The binder covers a surface made of a short helix, the loop that follows it, and neighbouring strands and loops, with many charged side chains and some hydrophobic ones. The surface belongs to an archaeal dinitrogenase iron-molybdenum cofactor biosynthesis domain-containing protein, and the binder is an antibody Fv.

Target sequence: MRFAIAVSGIKVSGPGEAGEILVYDMDESSKLLESYENPALTVLTARGIAMIKSVIDKGVEKLVISGIGDHAFEYAAGRIELLNGHGMSRDEVLAKILKGELEQVKVASHRVGHHHTHS

Starting heavy and light chains: VH: QVQLVQSGAEVKKPGASVKVSCKASGYTFTDFGFHWVRQAPGQRPEWMGWINPKIGIKKYSQKFQDRVNLTRDTSASTVFMELINLRFEDTAIYYCIRAGKKNPWGQGTLVTVSS VL: EIVLTQSPLSLPVTLGQPASISCRSSQDLDLSPEPTFLNWFQQRPGQSPRRLIYKESNRDSGVPDRFSGSGSGTDFTLRISRVEAEDIGVYYCMQDSLSSSTFGQGTRLEIK

Structure prediction before any mutation:
Amino acid sequence: MRFAIAVSGIKVSGPGEAGEILVYDMDESSKLLESYENPALTVLTARGIAMIKSVIDKGVEKLVISGIGDHAFEYAAGRIELLNGHGMSRDEVLAKILKGELEQVKVASHRVGHHHTHS
Amino acid sequence: QVQLVQSGAEVKKPGASVKVSCKASGYTFTDFGFHWVRQAPGQRPEWMGWINPKIGIKKYSQKFQDRVNLTRDTSASTVFMELINLRFEDTAIYYCIRAGKKNPWGQGTLVTVSS
Amino acid sequence: EIVLTQSPLSLPVTLGQPASISCRSSQDLDLSPEPTFLNWFQQRPGQSPRRLIYKESNRDSGVPDRFSGSGSGTDFTLRISRVEAEDIGVYYCMQDSLSSSTFGQGTRLEIK
Repeated sequence: MRFAIAVSGIKVSGPGEAGEILVYDMDESSKLLESYENPALTVLTARGIAMIKSVIDKGVEKLVISGIGDHAFEYAAGRIELLNGHGMSRDEVLAKILKGELEQVKVASHRVGHHHTHS
Repeated sequence: QVQLVQSGAEVKKPGASVKVSCKASGYTFTDFGFHWVRQAPGQRPEWMGWINPKIGIKKYSQKFQDRVNLTRDTSASTVFMELINLRFEDTAIYYCIRAGKKNPWGQGTLVTVSS
Repeated sequence: EIVLTQSPLSLPVTLGQPASISCRSSQDLDLSPEPTFLNWFQQRPGQSPRRLIYKESNRDSGVPDRFSGSGSGTDFTLRISRVEAEDIGVYYCMQDSLSSSTFGQGTRLEIK
């Protein structure tokens, strides 16, 4: 059983924006099995889906992220468990994930194209 | 509504064992881990260990690791704590606690060890 | 093994006044080889403990904002800005890591 963390530097990041994906063994050692560049960074469309597909292809059952768009969330549903790492470092995730302490992502964080602001 | 319901109080003799159950409801059982903590009368709480029911991985306190066994039955949404070779100082209230942000506690199970 | 020492062990207060509880760790939690966090619990008479503060300063859901936590390294503080009658009980600090957890000896808060 494997889990993955989407990161930018040491901070947990989102599916379309993370620089790197870290894949770990889901056991007492939490051994880092591999790290790879996020495939979302080299595609023009469906960026979050491209990342999620890449982790599924590596046998990952749990993916830790910060934020997720509607389309990526719908793709992940029923395929992989999403865990909320918002505001966390990689090390904080490693301290919590084996204990079952991380919250599930139950809804997408933002609608695609919604960006109005007030001053 | 998240609830943790523990098995009833037990009276045991020294050298026996006890197995306390903790049934969870109101959420997906395997989404969160569980801790076990005991508290003897007038004493501070003592952490005994944790179990992740989805993957079966567990950690025990060094004090208890030779006598405690944490298990789960996913089909019954239940975690168990077994303590063997009971002593008089094991008389305490035993609590199961769900991990995560809400962190609910079971109602506690009094285990009394007397001859 | 990390030992947590609380001070004072008994704290009589007047309703409406502030209260402050100290927790000192035998080891610097920031230097631990495992990520280690400091939590605070409240135990009202006849009840199970309830977590108030996690990761030094974050209030749990439903905890009134009169409770605050601070500190790092070896020295940590729980503050109650205005003590209410429902705050009577015993307060524990607790260190929390992947492989172990320990509690302080407790501070009994009493109304004067």

Every structure and outcome here reflects how a prediction model sees the interface, and none is a laboratory measurement. Numbering runs sequentially along each chain, without an antibody numbering scheme. Binder residues are marked heavy or light, and all others belong to the target. Each variant is built on the current lead, initially the starting design, and compared with it.

Q: What comes of F to R at heavy position 32, with K to R at light position 55?

A: Predicted binding is greatly reduced. In the current lead, heavy F32 rests against target E103 and light K55 forms a salt bridge with E92. Arginine might seem to suit both glutamates, but the model cannot place this variant reliably, so no new contacts explain the loss. Neither edit is kept.

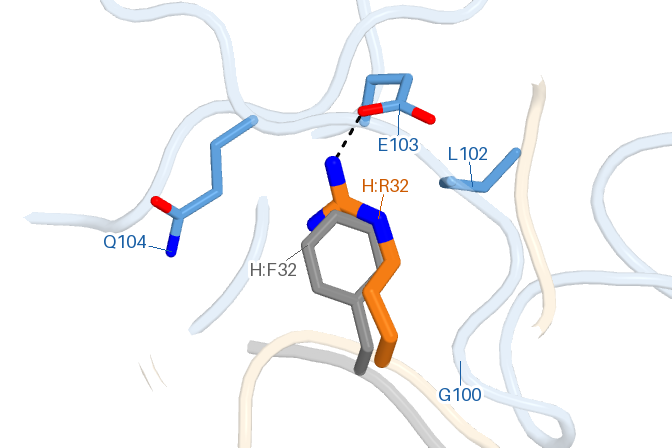
F to R at heavy position 32, with the old side chain gray, the new one orange, and target G100, L102, E103 and Q104 blue. In every panel, a dashed line is a polar contact in that particular model; a bond that most other predictions lack is treated as absent in the text.

Q: How does the design fare with F to L at heavy position 32 and K to L at heavy position 101?

A: Predicted binding is essentially unchanged. Heavy L32 only grazes the target loop from G100 to E103, while heavy L101 retains the lysine's packing and backbone hydrogen bond with E103. A backbone bond needs no particular side chain, which may explain the tolerance. Light K55 also gains packing against E92, but the current lead stays.

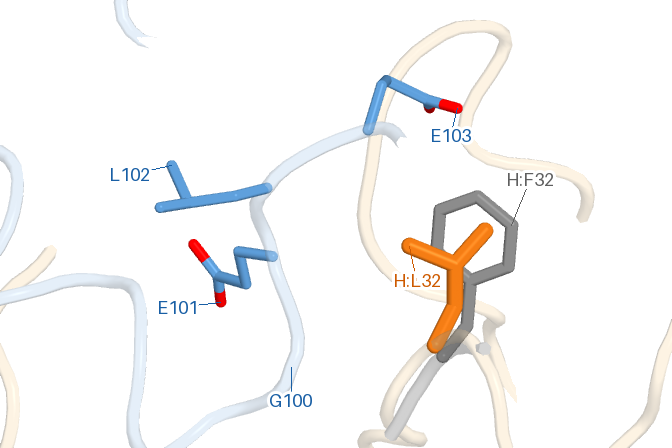
F to L at heavy position 32, beside target G100, E101, L102 and E103.

Q: What about I to M at heavy position 57, with L to Y at light position 98?

A: This variant is a far poorer predicted binder. Heavy I57 lies against target D27 and light L98 against target K99, and their replacements leave the docking uncertain. A longer or bulkier side chain may fit badly at either site. Both edits are dropped.

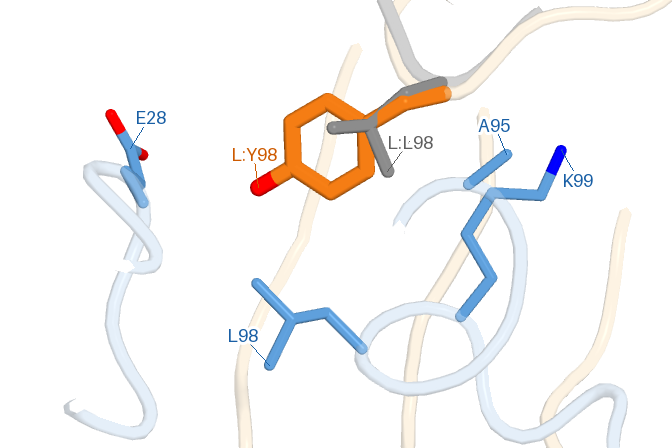
L to Y at light position 98, near target E28, A95, L98 and K99.

Q: What follows from G to R at heavy position 100 and S to R at light position 97?

A: By the model, the variant is much less likely to bind. Heavy G100 sits just at the edge of target E101 and E103, and light S97 makes a backbone hydrogen bond to K99. No dependable arrangement emerges with the arginines. Crowding is one possible cause and repulsion from K99 another. The current lead stands.

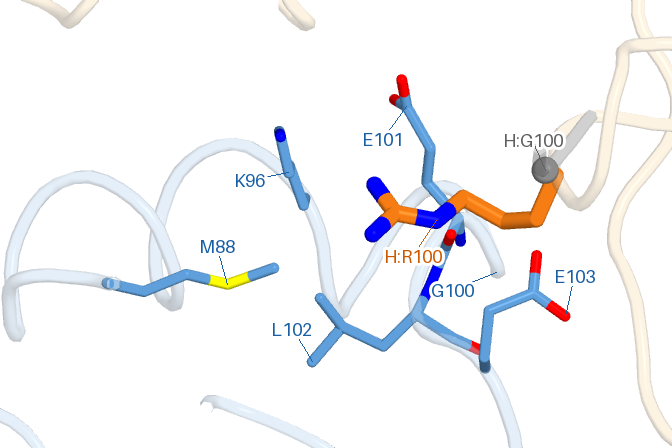
G to R at heavy position 100, overlaid on the earlier pose, with target M88, K96 and G100 to E103.

Q: How do G to L at heavy position 100 and D to Q at light position 96 affect the design?

A: The pair is predicted to be very harmful. Light D96 forms a salt bridge with target K99, although it also lies near the like-charged E101. Neutral glutamine would give up the bridge along with the repulsion, and leucine adds bulk beside the target loop. The modelled complex is too uncertain to separate these effects, and neither edit stays.

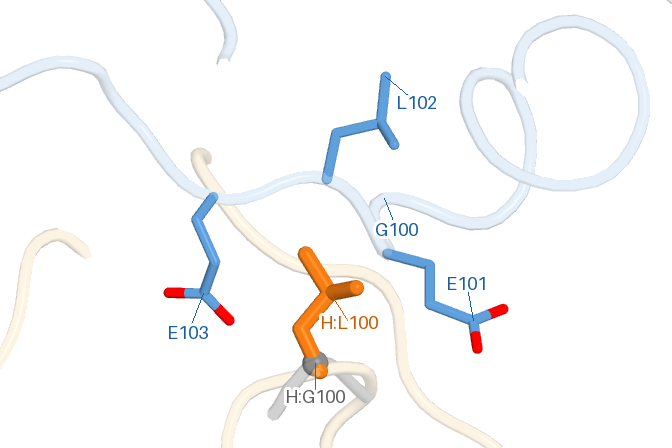
G to L at heavy position 100, overlaid on the earlier pose, with target G100 to E103.

Q: What results from I to E at heavy position 57 and G to F at heavy position 100?

A: The variant is far inferior by the score. It has no trustworthy placement, but the old contacts suggest two difficulties: glutamate puts a negative charge where heavy I57 meets target D27, and phenylalanine needs room that glycine does not. It is set aside.

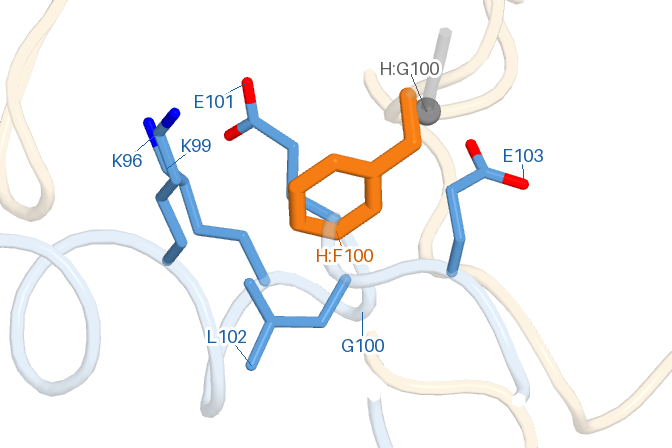
G to F at heavy position 100, overlaid on the earlier pose, with target K96 and K99 to E103.

Q: What happens with F to S at heavy position 32 and W to D at heavy position 50?

A: Predicted binding is sharply reduced. Heavy W50 lies across target L98 and K99, and heavy F32 against E103. Small polar side chains probably cannot replace that aromatic surface, though the model offers no clear complex to inspect. Both rings stay.

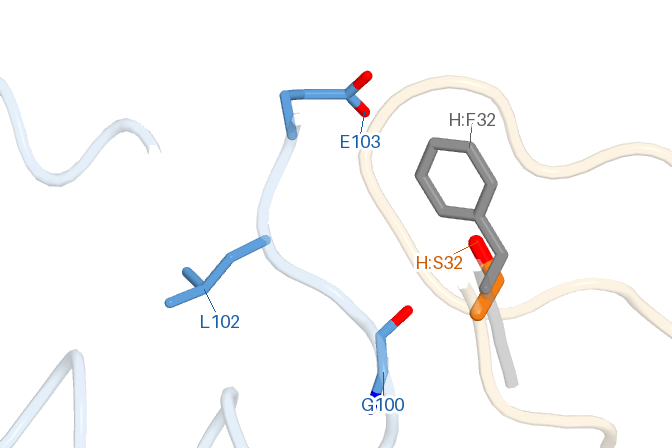
F to S at heavy position 32, overlaid on the earlier pose, with target G100, L102 and E103.

Q: What about K to Y at heavy position 54, with P to V at light position 35?

A: This variant is a better predicted binder and becomes the current lead, carrying both edits forward. Heavy K54 has a salt bridge with target E81 but sits near the positive K62. Tyrosine gives up the bridge, packs against M1, M26 and K62, and hydrogen bonds to E61. Light V35 touches D91 and A95 as the proline does. Added packing and relief of repulsion plausibly explain the gain, although the two edits are not tested apart.

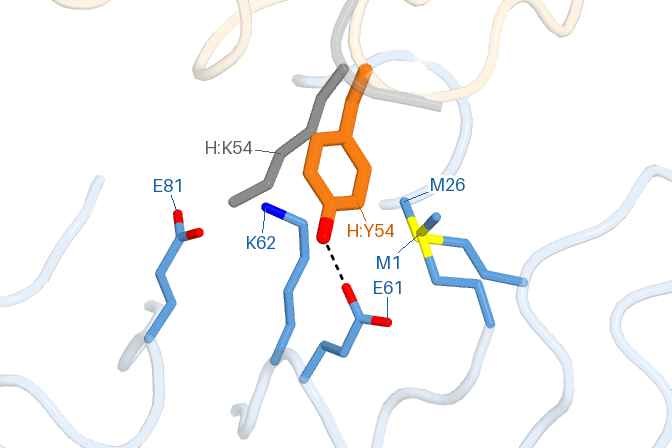
K to Y at heavy position 54, among target M1, M26, E61, K62 and E81.

Q: How does the design respond to D to Y at heavy position 31 and F to S at heavy position 32?

A: It is much less likely to bind, by the model. Heavy D31 hydrogen bonds to target Q104 and lies near the like-charged E81, whereas tyrosine packs against both without that bond. Heavy S32 loses the packing on E103 and scarcely reaches G100. These losses seem to outweigh the new contacts, which include light K55 packing against E92. The edits are discarded.

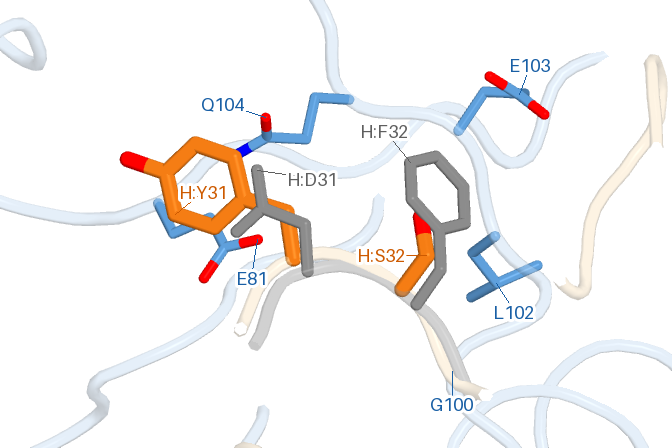
D to Y at heavy position 31 and F to S at heavy position 32, with target E81, G100, E103 and Q104.

Q: What comes of F to Y at heavy position 32 and S to Y at light position 97?

A: Together they are predicted to be strongly harmful. One adds a hydroxyl to the ring beside target E103, and the other puts a large ring on the residue that makes a backbone hydrogen bond to K99. Either could crowd the interface, but without a reliable structure the cause remains open. The current lead is retained.

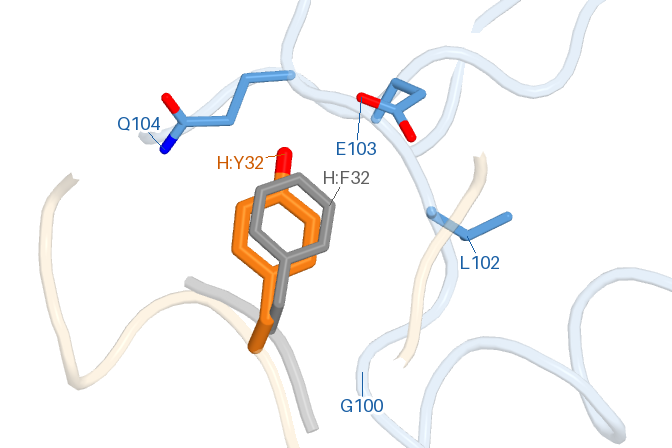
F to Y at heavy position 32, overlaid on the earlier pose, with target G100, L102, E103 and Q104.

Q: What is the effect of Y to R at heavy position 54 and K to S at heavy position 102?

A: The variant is inferior by the score and is not kept. Heavy R54 still touches target K62, but it brings positive charge back beside that lysine and loses the tyrosine's contacts with M1, M26 and E61. Heavy position 102 only brushes E103 with either side chain, so heavy position 54 is the likelier source of the decline.

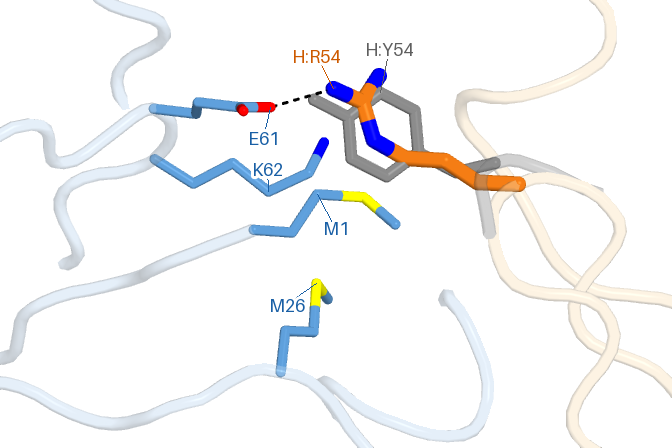
Y to R at heavy position 54, near target M1, M26, E61 and K62.

Q: How do I to F at heavy position 57 and D to G at light position 96 fare?

A: They give a much poorer predicted binder. In the current lead, heavy I57 rests on target D27 and E28, and light D96 pairs with K99. Glycine cannot make that salt bridge, and the model fails to settle on a binding geometry. This echoes the glutamine variant and suggests the bridge matters, though each has a second edit. Neither change is adopted.

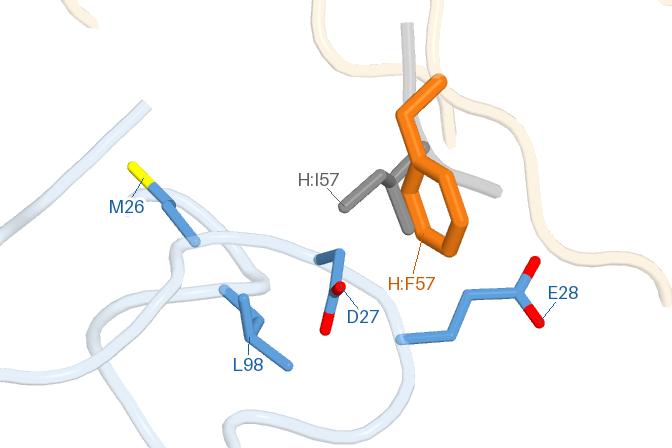
I to F at heavy position 57, overlaid on the earlier pose, with target M26, D27, E28 and L98.

Q: What happens with I to L at heavy position 55 and F to E at light position 37?

A: Predicted binding is improved, and both edits enter the current lead. Heavy I55 touches target M1 and M26, while leucine, the same size but branched farther from the backbone, also reaches F3, I97 and L98. Light E37 trades the phenylalanine's packing on E92 for a salt bridge with K96, despite lying near the negative charge of E92. Elsewhere, heavy Y54 exchanges M26 for F3, heavy I57 gains target L98, and light V35 gains E92. Both the fuller hydrophobic fit and the new charge pair may contribute.

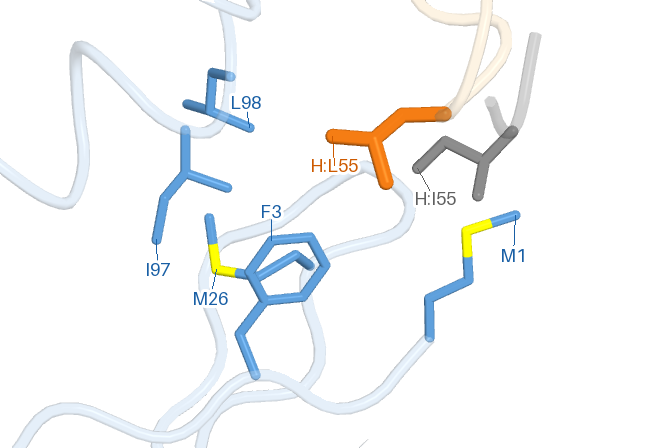
I to L at heavy position 55, among target M1, F3, M26, I97 and L98.

Q: What follows from G to R at heavy position 100 and K to H at light position 55?

A: By the score, this variant is far inferior, and the current lead stays. Histidine is shorter than lysine and mostly uncharged, so it would probably lose the salt bridge to target E92. Arginine again adds bulk where glycine skims E101 and E103. The placement is too doubtful to confirm either explanation.

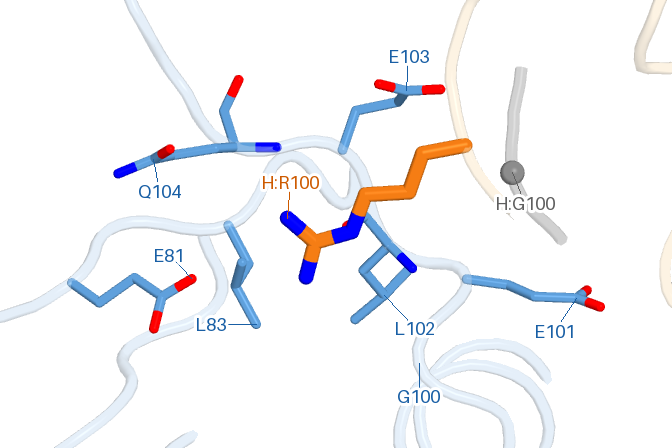
G to R at heavy position 100, with target E81, L83 and G100 to Q104.

Q: What results from W to F at heavy position 50 and N to Q at heavy position 52?

A: The pair is predicted to be highly harmful. Heavy W50 covers target L98 and K99, while heavy N52 hydrogen bonds to the backbone of I97 and L98 and packs against the latter. Both edits preserve chemical character, yet no convincing complex forms in the model. Exact ring size or amide reach may matter at this end of the helix. The original residues remain.

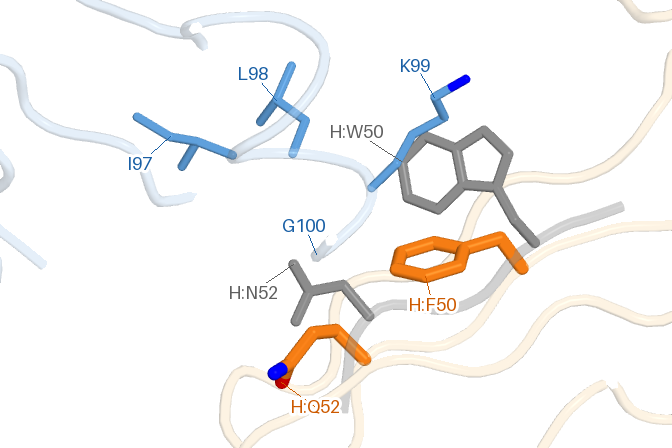
W to F at heavy position 50 and N to Q at heavy position 52, overlaid on the earlier pose, with target I97 to G100.

Q: How does the design fare with F to L at heavy position 32 and S to D at light position 97?

A: Predicted binding is greatly reduced, so neither edit is kept. Heavy L32 leans on target E101 instead of E103, and light D97 keeps the backbone bond to K99. Heavy H35 gains a hydrogen bond to E101, but heavy Y54 loses F3, and heavy L55 loses F3 and I97. That thinner hydrophobic packing may explain the drop. Leucine at heavy position 32 is tolerated in an earlier variant, which casts suspicion on the aspartate, although both the lead and the partner edit differ.

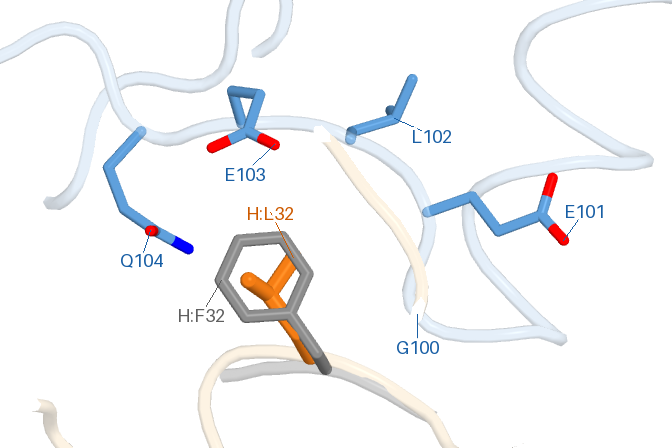
F to L at heavy position 32, beside target G100 to Q104.

The best design overall carries K to Y at heavy position 54, I to L at heavy position 55, P to V at light position 35 and F to E at light position 37. It is a far better predicted binder than the starting design, and its interface is modelled with confidence.

Final heavy and light chains: VH: QVQLVQSGAEVKKPGASVKVSCKASGYTFTDFGFHWVRQAPGQRPEWMGWINPYLGIKKYSQKFQDRVNLTRDTSASTVFMELINLRFEDTAIYYCIRAGKKNPWGQGTLVTVSS VL: EIVLTQSPLSLPVTLGQPASISCRSSQDLDLSPEVTELNWFQQRPGQSPRRLIYKESNRDSGVPDRFSGSGSGTDFTLRISRVEAEDIGVYYCMQDSLSSSTFGQGTRLEIK

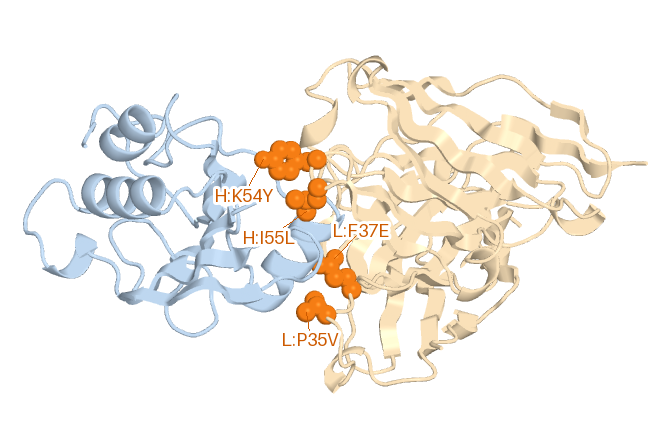
The whole final complex, with the target pale blue, the binder pale orange, and side chains that differ from the start as orange spheres.

The predictions favor a binder that covers the target's hydrophobic patch of M1, F3, M26, I97 and L98 with uncharged side chains. Leucine suits heavy position 55, flanked by heavy I57 and by heavy Y54, which also hydrogen bonds to E61. Heavy W50 and heavy N52 hold the end of the helix. Along the following loop, heavy G33 and heavy K101 make backbone hydrogen bonds to target G100 and E103, and heavy F32 supplies a ring against E103.

On the light chain, the predictions favor charges that complement the helix: light E37 for target K96, light K55 for E92, and light D96 for K99, with nonpolar packing from light V35 and light L98.

Because the edits come in pairs, what to avoid is inferred. The predictions argue against a positive charge at heavy position 54, a large side chain in place of heavy G100, a smaller one in place of heavy W50, and replacement of heavy I57, light K55, light D96 or light S97. Although this surface is rich in acidic residues, no variant that adds arginine is favored, so a charge appears useful only where it has both a partner and room to fit.